# A helical minibinder against a Nephilidae ML domain

A site that mixes exposed nonpolar groups with charged ones poses a double problem. A binder must cover the rings and hydrocarbon surfaces closely, yet avoid stripping water from a charge without offering it a partner. The ML domain-containing protein from Nephilidae presented such a site, with prolines and phenylalanines lying among acidic and basic side chains on its strands and loops.

The target sequence, possibly one domain of the protein, was: MYFTLVLLAFLFGGVRSSEVHQVHYLSCNEGPDTVTGVAISPCEPVDIEGFSSCIFRRGNRIRVQATVFAPFSASALDTEAITFAGREEFPLPFSGSNPCVENMMPACPMRAGLYYIFTYYIDVPRFYPSGRTTIKFTVRRARNKEKIVGCVKLHVMVR

The starting design, a 63-residue minibinder, was: VTEDLTPEERAALARGLLFLRRAYERRKGDGDESLLRLYLDYSEYYTRHAAGFYRRRRARDAQ

In silico complex, binder last:
């Protein structure tokens, strides 16, 4: 009980920068509910239809971190990261990569029952249209794509 | 790379590239030659990886 309150105060009181922001994230309605938080840096806060989110400035590099409870053990994983444009899905440049190489802490092998931090960088193209966009992150087992480690959707504002 | 795509996937790729083209055209008046480079690089990346992306999506949808 006391440690939980201290942890919440530390998380909010220990972060000195408005550049780091815990954001609302949506379920993909697939796979286990393993994501426990998403943080974005830098973040200019914005409310999108009642959801706490961030403004992504074109030309900027954005760090996205997700805290995930490992639902199973695995030595190799696959990240899919997709943006939506009209009715079509577009992969981000790092989509299809193995996050074990440089996107996880602790590193692989992933062990069931432990918490992992996944970190990705998004470079926002200067030509990208301003407005709302949705980004879907999915991490799967590399050899069996039906096994989902975690999946979230983020609504963000591009400016 | 595009020879690995189904006709439906080729159509989806074409619609996505059209979206990128329109986004670039709205910004090309900025007078920055690096913007053209970014558009071309991003378009090339998407086209090069489209076969893998759609192949993985088909595999998931079949299961």
């Amino acid at each position: 009980m006391y440690f939980t309150l201290v942890l919440l105060a530390f998380l909010f009181g220990g972060v000195r920068s408005s550049e780091v922001h815990q954001v609302h994230y949506l379920s993909c309605n697939e796979g286990p509910d393993t994501v426990t938080g998403v943080a974005i840096s830098p973040c200019e806060p914005v409310d999108i239809e009642g959801f706490s989110s961030c403004i992504f400035r074109r030309g900027n590099r954005i760090r996205v971190q997700a805290t995930v409870f490992a639902p199973f053990s695995a030595s190799a994983l696959d990240t899919e990261a997709i943006t939506f444009a009209g009715r079509e899905e577009f992969p981000l440049p790092f989509s299809g990569s193995n996050p074990c190489v440089e996107n996880m802490m602790p590193a692989c092998p992933m062990r069931a029952g432990l918490y992992y931090i996944f970190t990705y960088y998004i470079d926002v193209p200067r030509f990208y249209p301003s407005g709302r966009t949705t980004i879907k992150f999915t991490v799967r087992r590399a050899r069996n794509k039906e096994k989902i480690v975690g999946c979230v959707k983020l609504h963000v504002m591009v400016r | 790379v595009t020879e690995d795509l189904t006709p439906e996937e080729r159509a989806a790729l074409a619609r996505g590239l059209l979206f990128l083209r329109r986004a670039y055209e709205r910004r090309k008046g900025d007078g920055d030659e690096s913007l053209l480079r970014l558009y071309l690089d991003y378009s090339e990346y998407y086209t090069r990886h489209a076969a893998g992306f759609y192949r993985r999506r088909r595999a998931r949808d079949a299961q």

All structures and binding outcomes here were computed predictions, and none was measured in an experiment.

In the starting model, the binder's helix 1 laid Phe19 and Ala23 against the target's Pro129. Helix 2 ran from the target's Arg126 and Phe127, past Pro93 and Pro91, to an acidic region around Glu80 and Glu89. Each trial made a mutation in the reference, meaning the best design up to that point, and was judged against it. Mutations always refer to the binder.

## The later turns of helix 2

Trial 1 introduced p.Gly52Asp, and the modelled interaction became much stronger. Neither the glycine nor the aspartate made a steady contact with the target, so the changes lay elsewhere. The binder's Phe19 gained packing on the target's Tyr128, its Tyr42 reached Pro93, and its Asp32 formed a salt bridge with Arg126. Meanwhile, binder Tyr45 lost a hydrogen bond to the target's Pro93 backbone, and binder Arg60 stopped packing on Arg140. Glycine tends to loosen a helix, so replacing it may have steadied helix 2, although that is an inference. This variant became the reference.

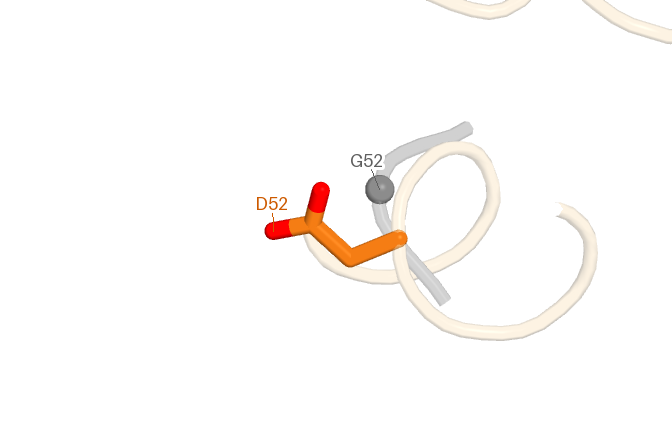
The p.Gly52Asp site, with the old side chain in gray and the new one in orange; target residues, blue in these close-ups, are too distant to be drawn here. In every panel, a dashed line is a polar contact in that particular model; the text goes by what most predictions agree on, which may be fewer bonds.

## Helix 1 and the contacts near Phe127 and Pro91 of the target

In trial 2, p.Arg27Glu was expected to reduce affinity. The binder's Arg27, in helix 1, had packed on the target's Phe127 while lying close to a like charge, the target's Arg58. Glutamate turned that repulsion into a salt bridge but gave up the packing. Arginine's long side chain and flat, cationic tip suit an aromatic ring, and that contact was apparently worth more than the new ion pair. The mutation was dropped.

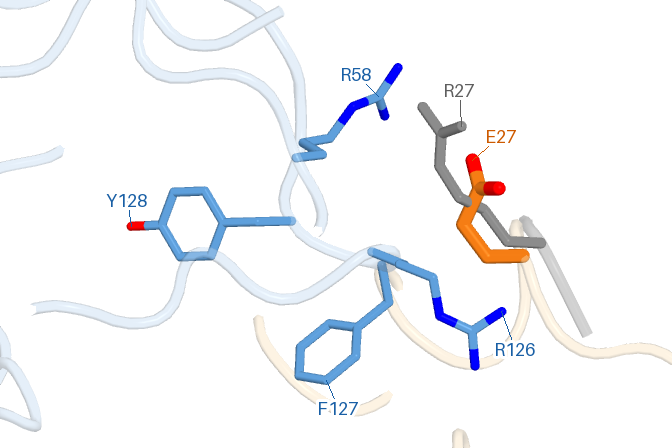
The p.Arg27Glu mutation beside the target's Arg58, Arg126, Phe127 and Tyr128.

Trial 3, p.Phe53Asp, was predicted to destabilize the complex severely. The phenylalanine, in helix 2, had covered the target's Ile82, Glu89, Phe90 and Pro91, whereas the variant could not be placed reliably on the target. Aspartate probably did double damage, removing a broad nonpolar surface and bringing negative charge close to the target's glutamates. Phe53 was retained.

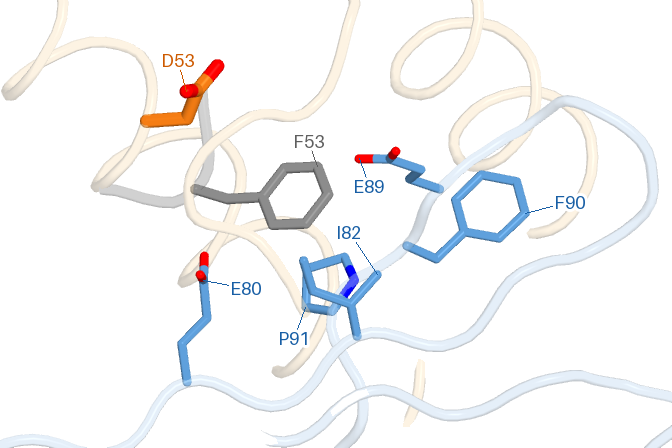
The p.Phe53Asp variant laid over the reference pose, with the target's Glu80, Ile82, Glu89, Phe90 and Pro91.

With p.Arg27Phe in trial 4, the modelled interaction grew weaker. The new ring packed on the target's Arg126 and Phe127, and the repulsion from the target's Arg58 was gone. Neighboring contacts shifted, however. Binder Leu38 moved from the target's Phe127 to Pro125 and binder Tyr42 gained a hydrogen bond to the Asp123 backbone, while Ser34 lost its hydrogen bond to the target's Arg126 and Phe19 left the target's Ala85. Since both replacements removed the repulsion and neither helped, arginine's reach and flexibility seemed to outweigh it, and Arg27 stayed.

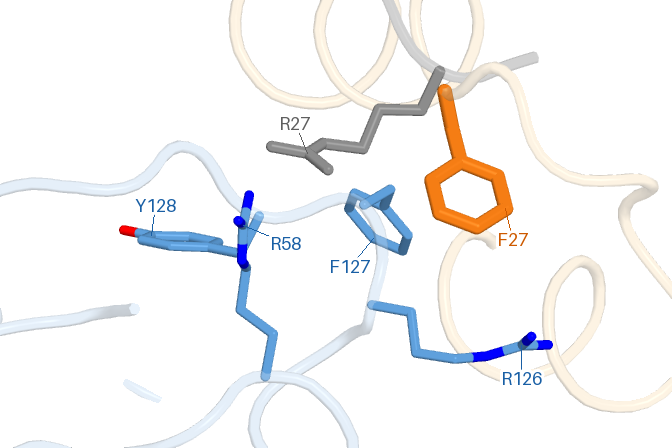
The p.Arg27Phe mutation with the target's Arg58, Arg126, Phe127 and Tyr128.

Trial 5 tested p.Tyr24Trp, also in helix 1, which was expected to reduce affinity sharply. Both rings packed on the target's Phe127, but tryptophan came with a wider rearrangement. The binder's Leu20, His49 and Phe53 picked up the target's Phe90, Pro93 and Glu80, respectively. Its Tyr42, Tyr45 and Phe53 lost the target's Tyr128, Pro91 and Phe90. The larger ring may have altered how the helices sat, though these exchanges did not clearly account for so large a loss. The reference was unchanged.

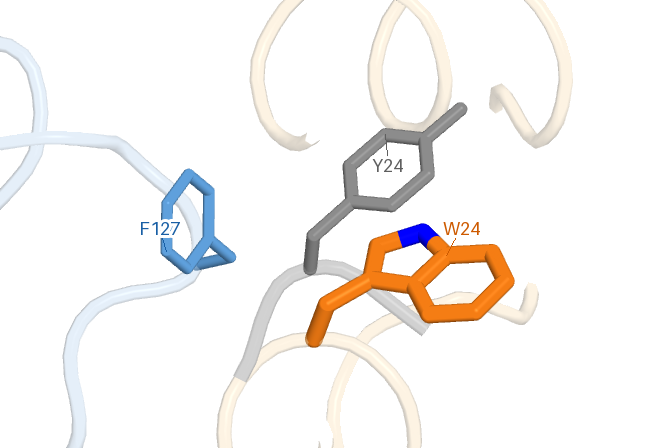
The p.Tyr24Trp mutation next to the target's Phe127.

## The middle and flank of helix 2

The mutation in trial 6, p.Tyr42Trp, was predicted to destabilize the complex greatly. The binder's Tyr42 had sat among the target's Pro93, Pro125, Phe127 and Tyr128, linking separate loops. With tryptophan, no dependable binding arrangement emerged. Proline rings pack well against aromatic faces, but this space may have been too closely fitted for an indole, and the variant was discarded.

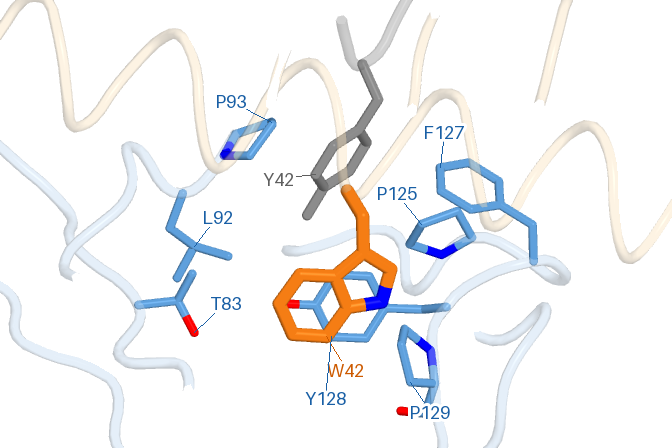
The p.Tyr42Trp variant superimposed on the reference pose, among target residues including Pro93, Pro125, Phe127 and Tyr128.

In trial 7, p.Arg55Asn made the modelled interaction far weaker. The arginine had only grazed the target's Glu146, yet the variant's position on the target became uncertain. So faint a contact did not explain the result. Asparagine's poorer fit to a helix, or the loss of positive charge near an acidic surface, may have contributed. Arg55 was kept.

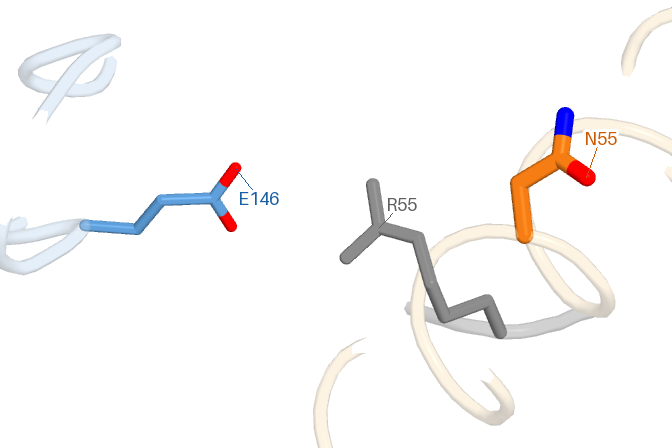
The p.Arg55Asn variant laid over the reference pose, near the target's Glu146.

Trial 8 made p.Tyr42Val, and a large reduction in affinity was expected. No well-defined complex was obtained. Valine is short, branched and less at home in a helix, and it probably could not span the target's Pro93, Pro125, Phe127 and Tyr128 as tyrosine had. With both a larger and a smaller residue faring badly, the position appeared to select for shape as well as nonpolar character. Tyr42 remained.

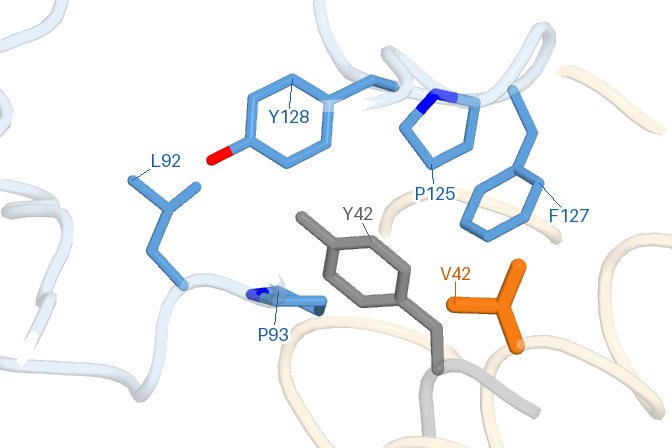
The p.Tyr42Val mutation with the target's Leu92, Pro93, Pro125, Phe127 and Tyr128.

For p.Tyr45Lys, in trial 9, the prediction was a more stable complex. Tyrosine had lain on the target's Pro91, Leu92 and Pro93. Lysine kept the Pro93 contact and added a salt bridge to the target's Asp123, as suits a hydrocarbon chain ending in a positive charge. Elsewhere, binder Leu38 gained packing on the target's Pro125 and Arg126, and binder Tyr46 on Pro93. The bridge from binder Asp32 to Arg126 disappeared, as did the packing of binder Tyr42 on Tyr128 and of binder Phe53 on Glu89. The new ion pair and the repacking plausibly outweighed those losses. The variant, carrying p.Tyr45Lys/p.Gly52Asp, became the reference.

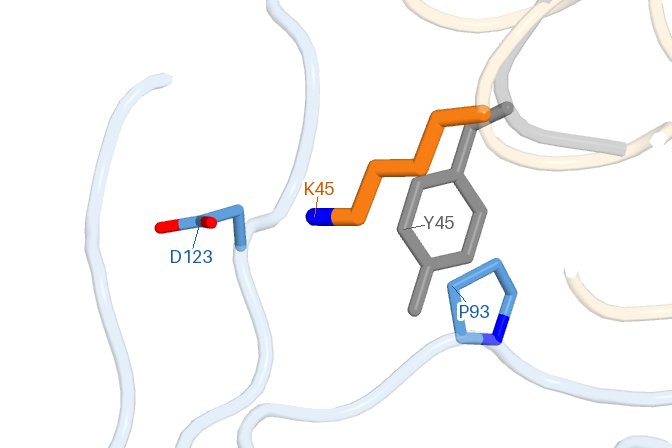
The p.Tyr45Lys mutation with the target's Pro93 and Asp123, the earlier binder being laid over the new pose.

## The two ends of helix 2

Trial 10, p.Arg56His, left the modelled interaction much weaker. The binder's Arg56 had only brushed the target's Asp78 and Thr79, but the histidine variant had no convincing placement. Histidine is shorter and mostly neutral, so it may have forfeited a longer-range attraction to this acidic region. It was not adopted.

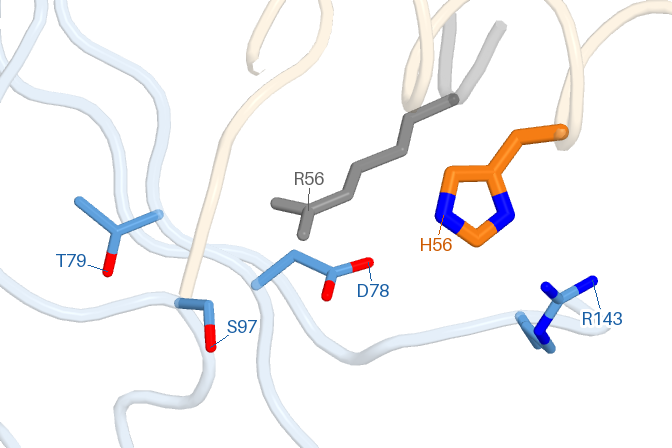
The p.Arg56His variant superimposed on the reference pose, with the target's Asp78, Thr79, Ser97 and Arg143.

Near the other end of the helix, p.Leu38Phe in trial 11 was predicted to be strongly destabilizing. Leucine had nestled against the target's Pro125, Arg126 and Phe127, and with phenylalanine the binding arrangement could no longer be defined. A rigid ring may have been too bulky so close to this loop. The reference stood.

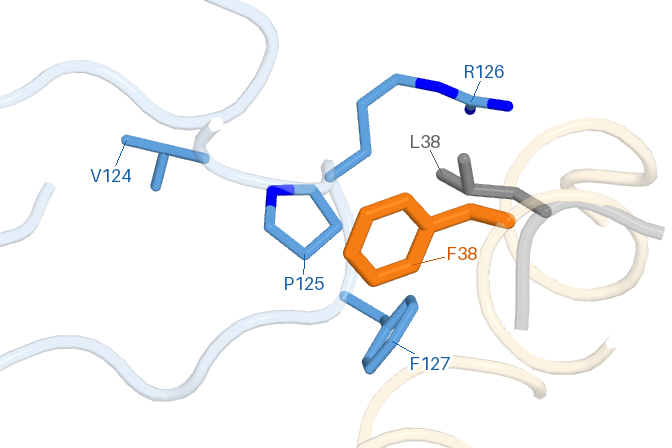
The p.Leu38Phe variant laid over the reference pose, against the target's Val124, Pro125, Arg126 and Phe127.

In trial 12, p.Tyr39Asp was expected to lower affinity greatly. Tyrosine had been one of the binder side chains enclosing the target's Phe127, and the variant yielded no trustworthy complex. A small carboxylate presumably left that ring less covered and was itself costly to shield from water. Tyr39 was retained.

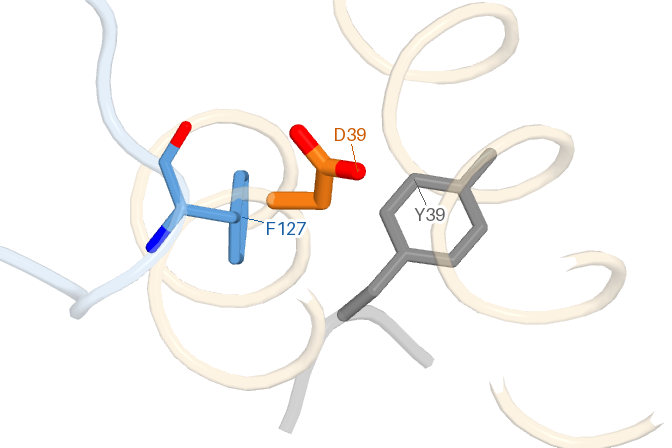
The p.Tyr39Asp variant superimposed on the reference pose, beside the target's Phe127.

The modelled interaction also weakened drastically with p.Ser34Asp, the mutation of trial 13. Serine had made only marginal contact with the target's Arg126. Although aspartate could in principle pair with that arginine, the variant found no reliable position. The contacts left this unexplained, though crowding of negative charge near the binder's own Asp32 and Glu33 was one possibility. Ser34 stayed.

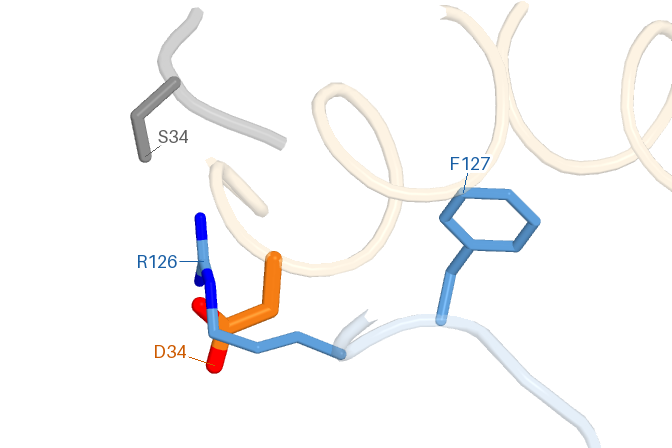
The p.Ser34Asp variant laid over the reference pose, with the target's Arg126 and Phe127.

Trial 14 introduced p.Arg56Leu, which was predicted to destabilize the complex heavily. Arginine's light touch on the target's Asp78 and Thr79 again gave way to an ill-defined complex. Leucine forms helices readily, so poor helix propensity was an unlikely common cause for the two results at this position. Loss of a long, positively charged side chain fitted both, and Arg56 was kept.

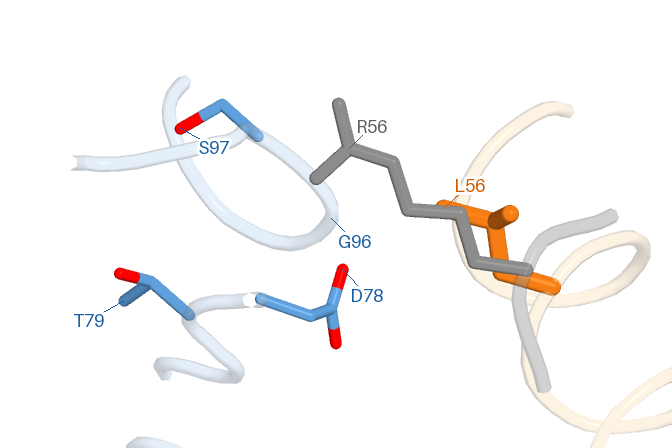
The p.Arg56Leu mutation near the target's Asp78, Thr79, Gly96 and Ser97.

## The rim of the interface

With p.Gln63Tyr in trial 15, the expected affinity was essentially unchanged. Glutamine, at the tip of the binder's tail, had skimmed the target's Arg143, Asn144 and Lys145, and tyrosine packed on Asn144. A contact made by an exposed and probably mobile terminus seemed to count for little, and it was not carried forward.

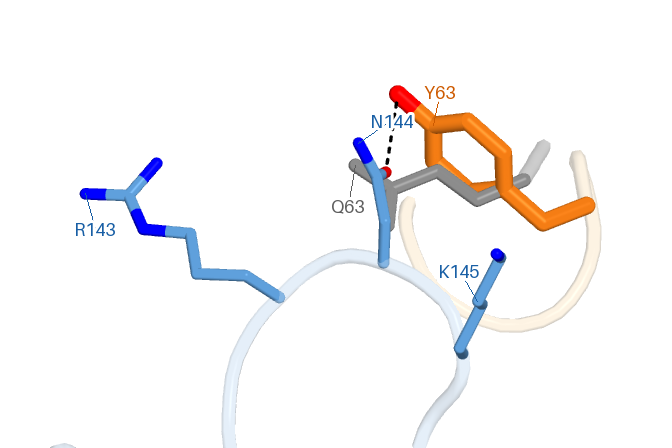
The p.Gln63Tyr mutation beside the target's Arg143, Asn144 and Lys145.

In trial 16, p.Leu38Glu was expected to enhance affinity. Glutamate gave up leucine's contact with the target's Phe127 but still packed on Pro125 and Arg126. It also formed a salt bridge with Arg126 and a hydrogen bond to that residue's backbone. Binder Ser34 gained a backbone hydrogen bond with the same arginine, and binder Arg57 a salt bridge with the target's Glu80, while binder Lys45 lost its packing on Pro93. Unlike phenylalanine, glutamate was slender and flexible, which probably let it fit the loop while satisfying its polar groups. This variant became the reference.

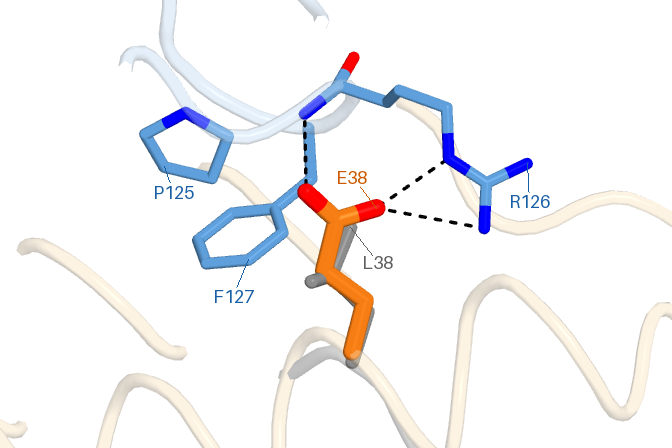
The p.Leu38Glu mutation with the target's Pro125, Arg126 and Phe127.

## The assembled interface

The best design overall carried p.Leu38Glu/p.Tyr45Lys/p.Gly52Asp. Its modelled interaction was far stronger than that of the starting design, and its interface was predicted with confidence.

Its sequence was: VTEDLTPEERAALARGLLFLRRAYERRKGDGDESLLREYLDYSEKYTRHAADFYRRRRARDAQ

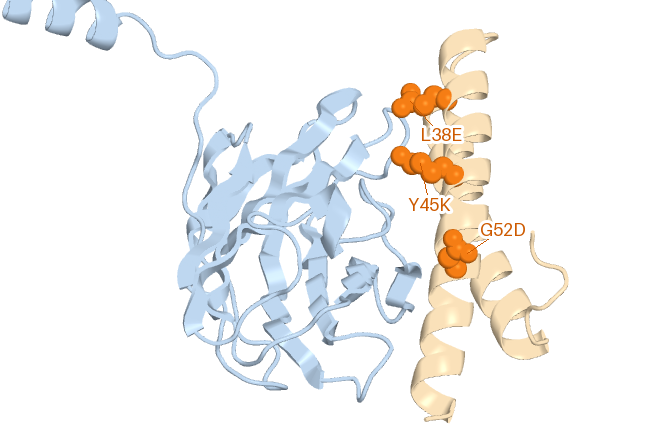
The whole final complex, with the target in pale blue, the binder in pale orange and the side chains that differ from the start as orange spheres.

## What the target asked of a binder

The predictions favored a closely fitted nonpolar core. The target's Phe127 was enclosed by the binder's Leu20, Tyr24, Arg27, Leu35, Tyr39 and Tyr42, while binder Phe53 covered the target's Ile82 and Pro91. Tyrosine at binder positions 24, 39 and 42, phenylalanine at 53 and arginine at 27 were preferred to every replacement tried. The binder's Phe19, Tyr46 and His49 extended the packing but were never varied.

Around that core, the predictions favored long side chains bearing complementary charges. In the final model, binder Glu38 paired with the target's Arg126 and Lys45 with its Asp123, while binder Arg56, Arg57 and Arg60 met the target's Asp78, Glu80 and Glu146. Away from direct contact, arginine was preferred to asparagine at binder position 55, and aspartate to glycine at 52.

The changes to avoid, by these predictions, were larger rings at binder positions 24, 38 and 42, a small side chain at 42, aspartate at 34, 39 or 53, and loss of the arginine at 56. A new salt bridge was not sufficient in itself, and was favored only where the side chain making it also retained some of its packing.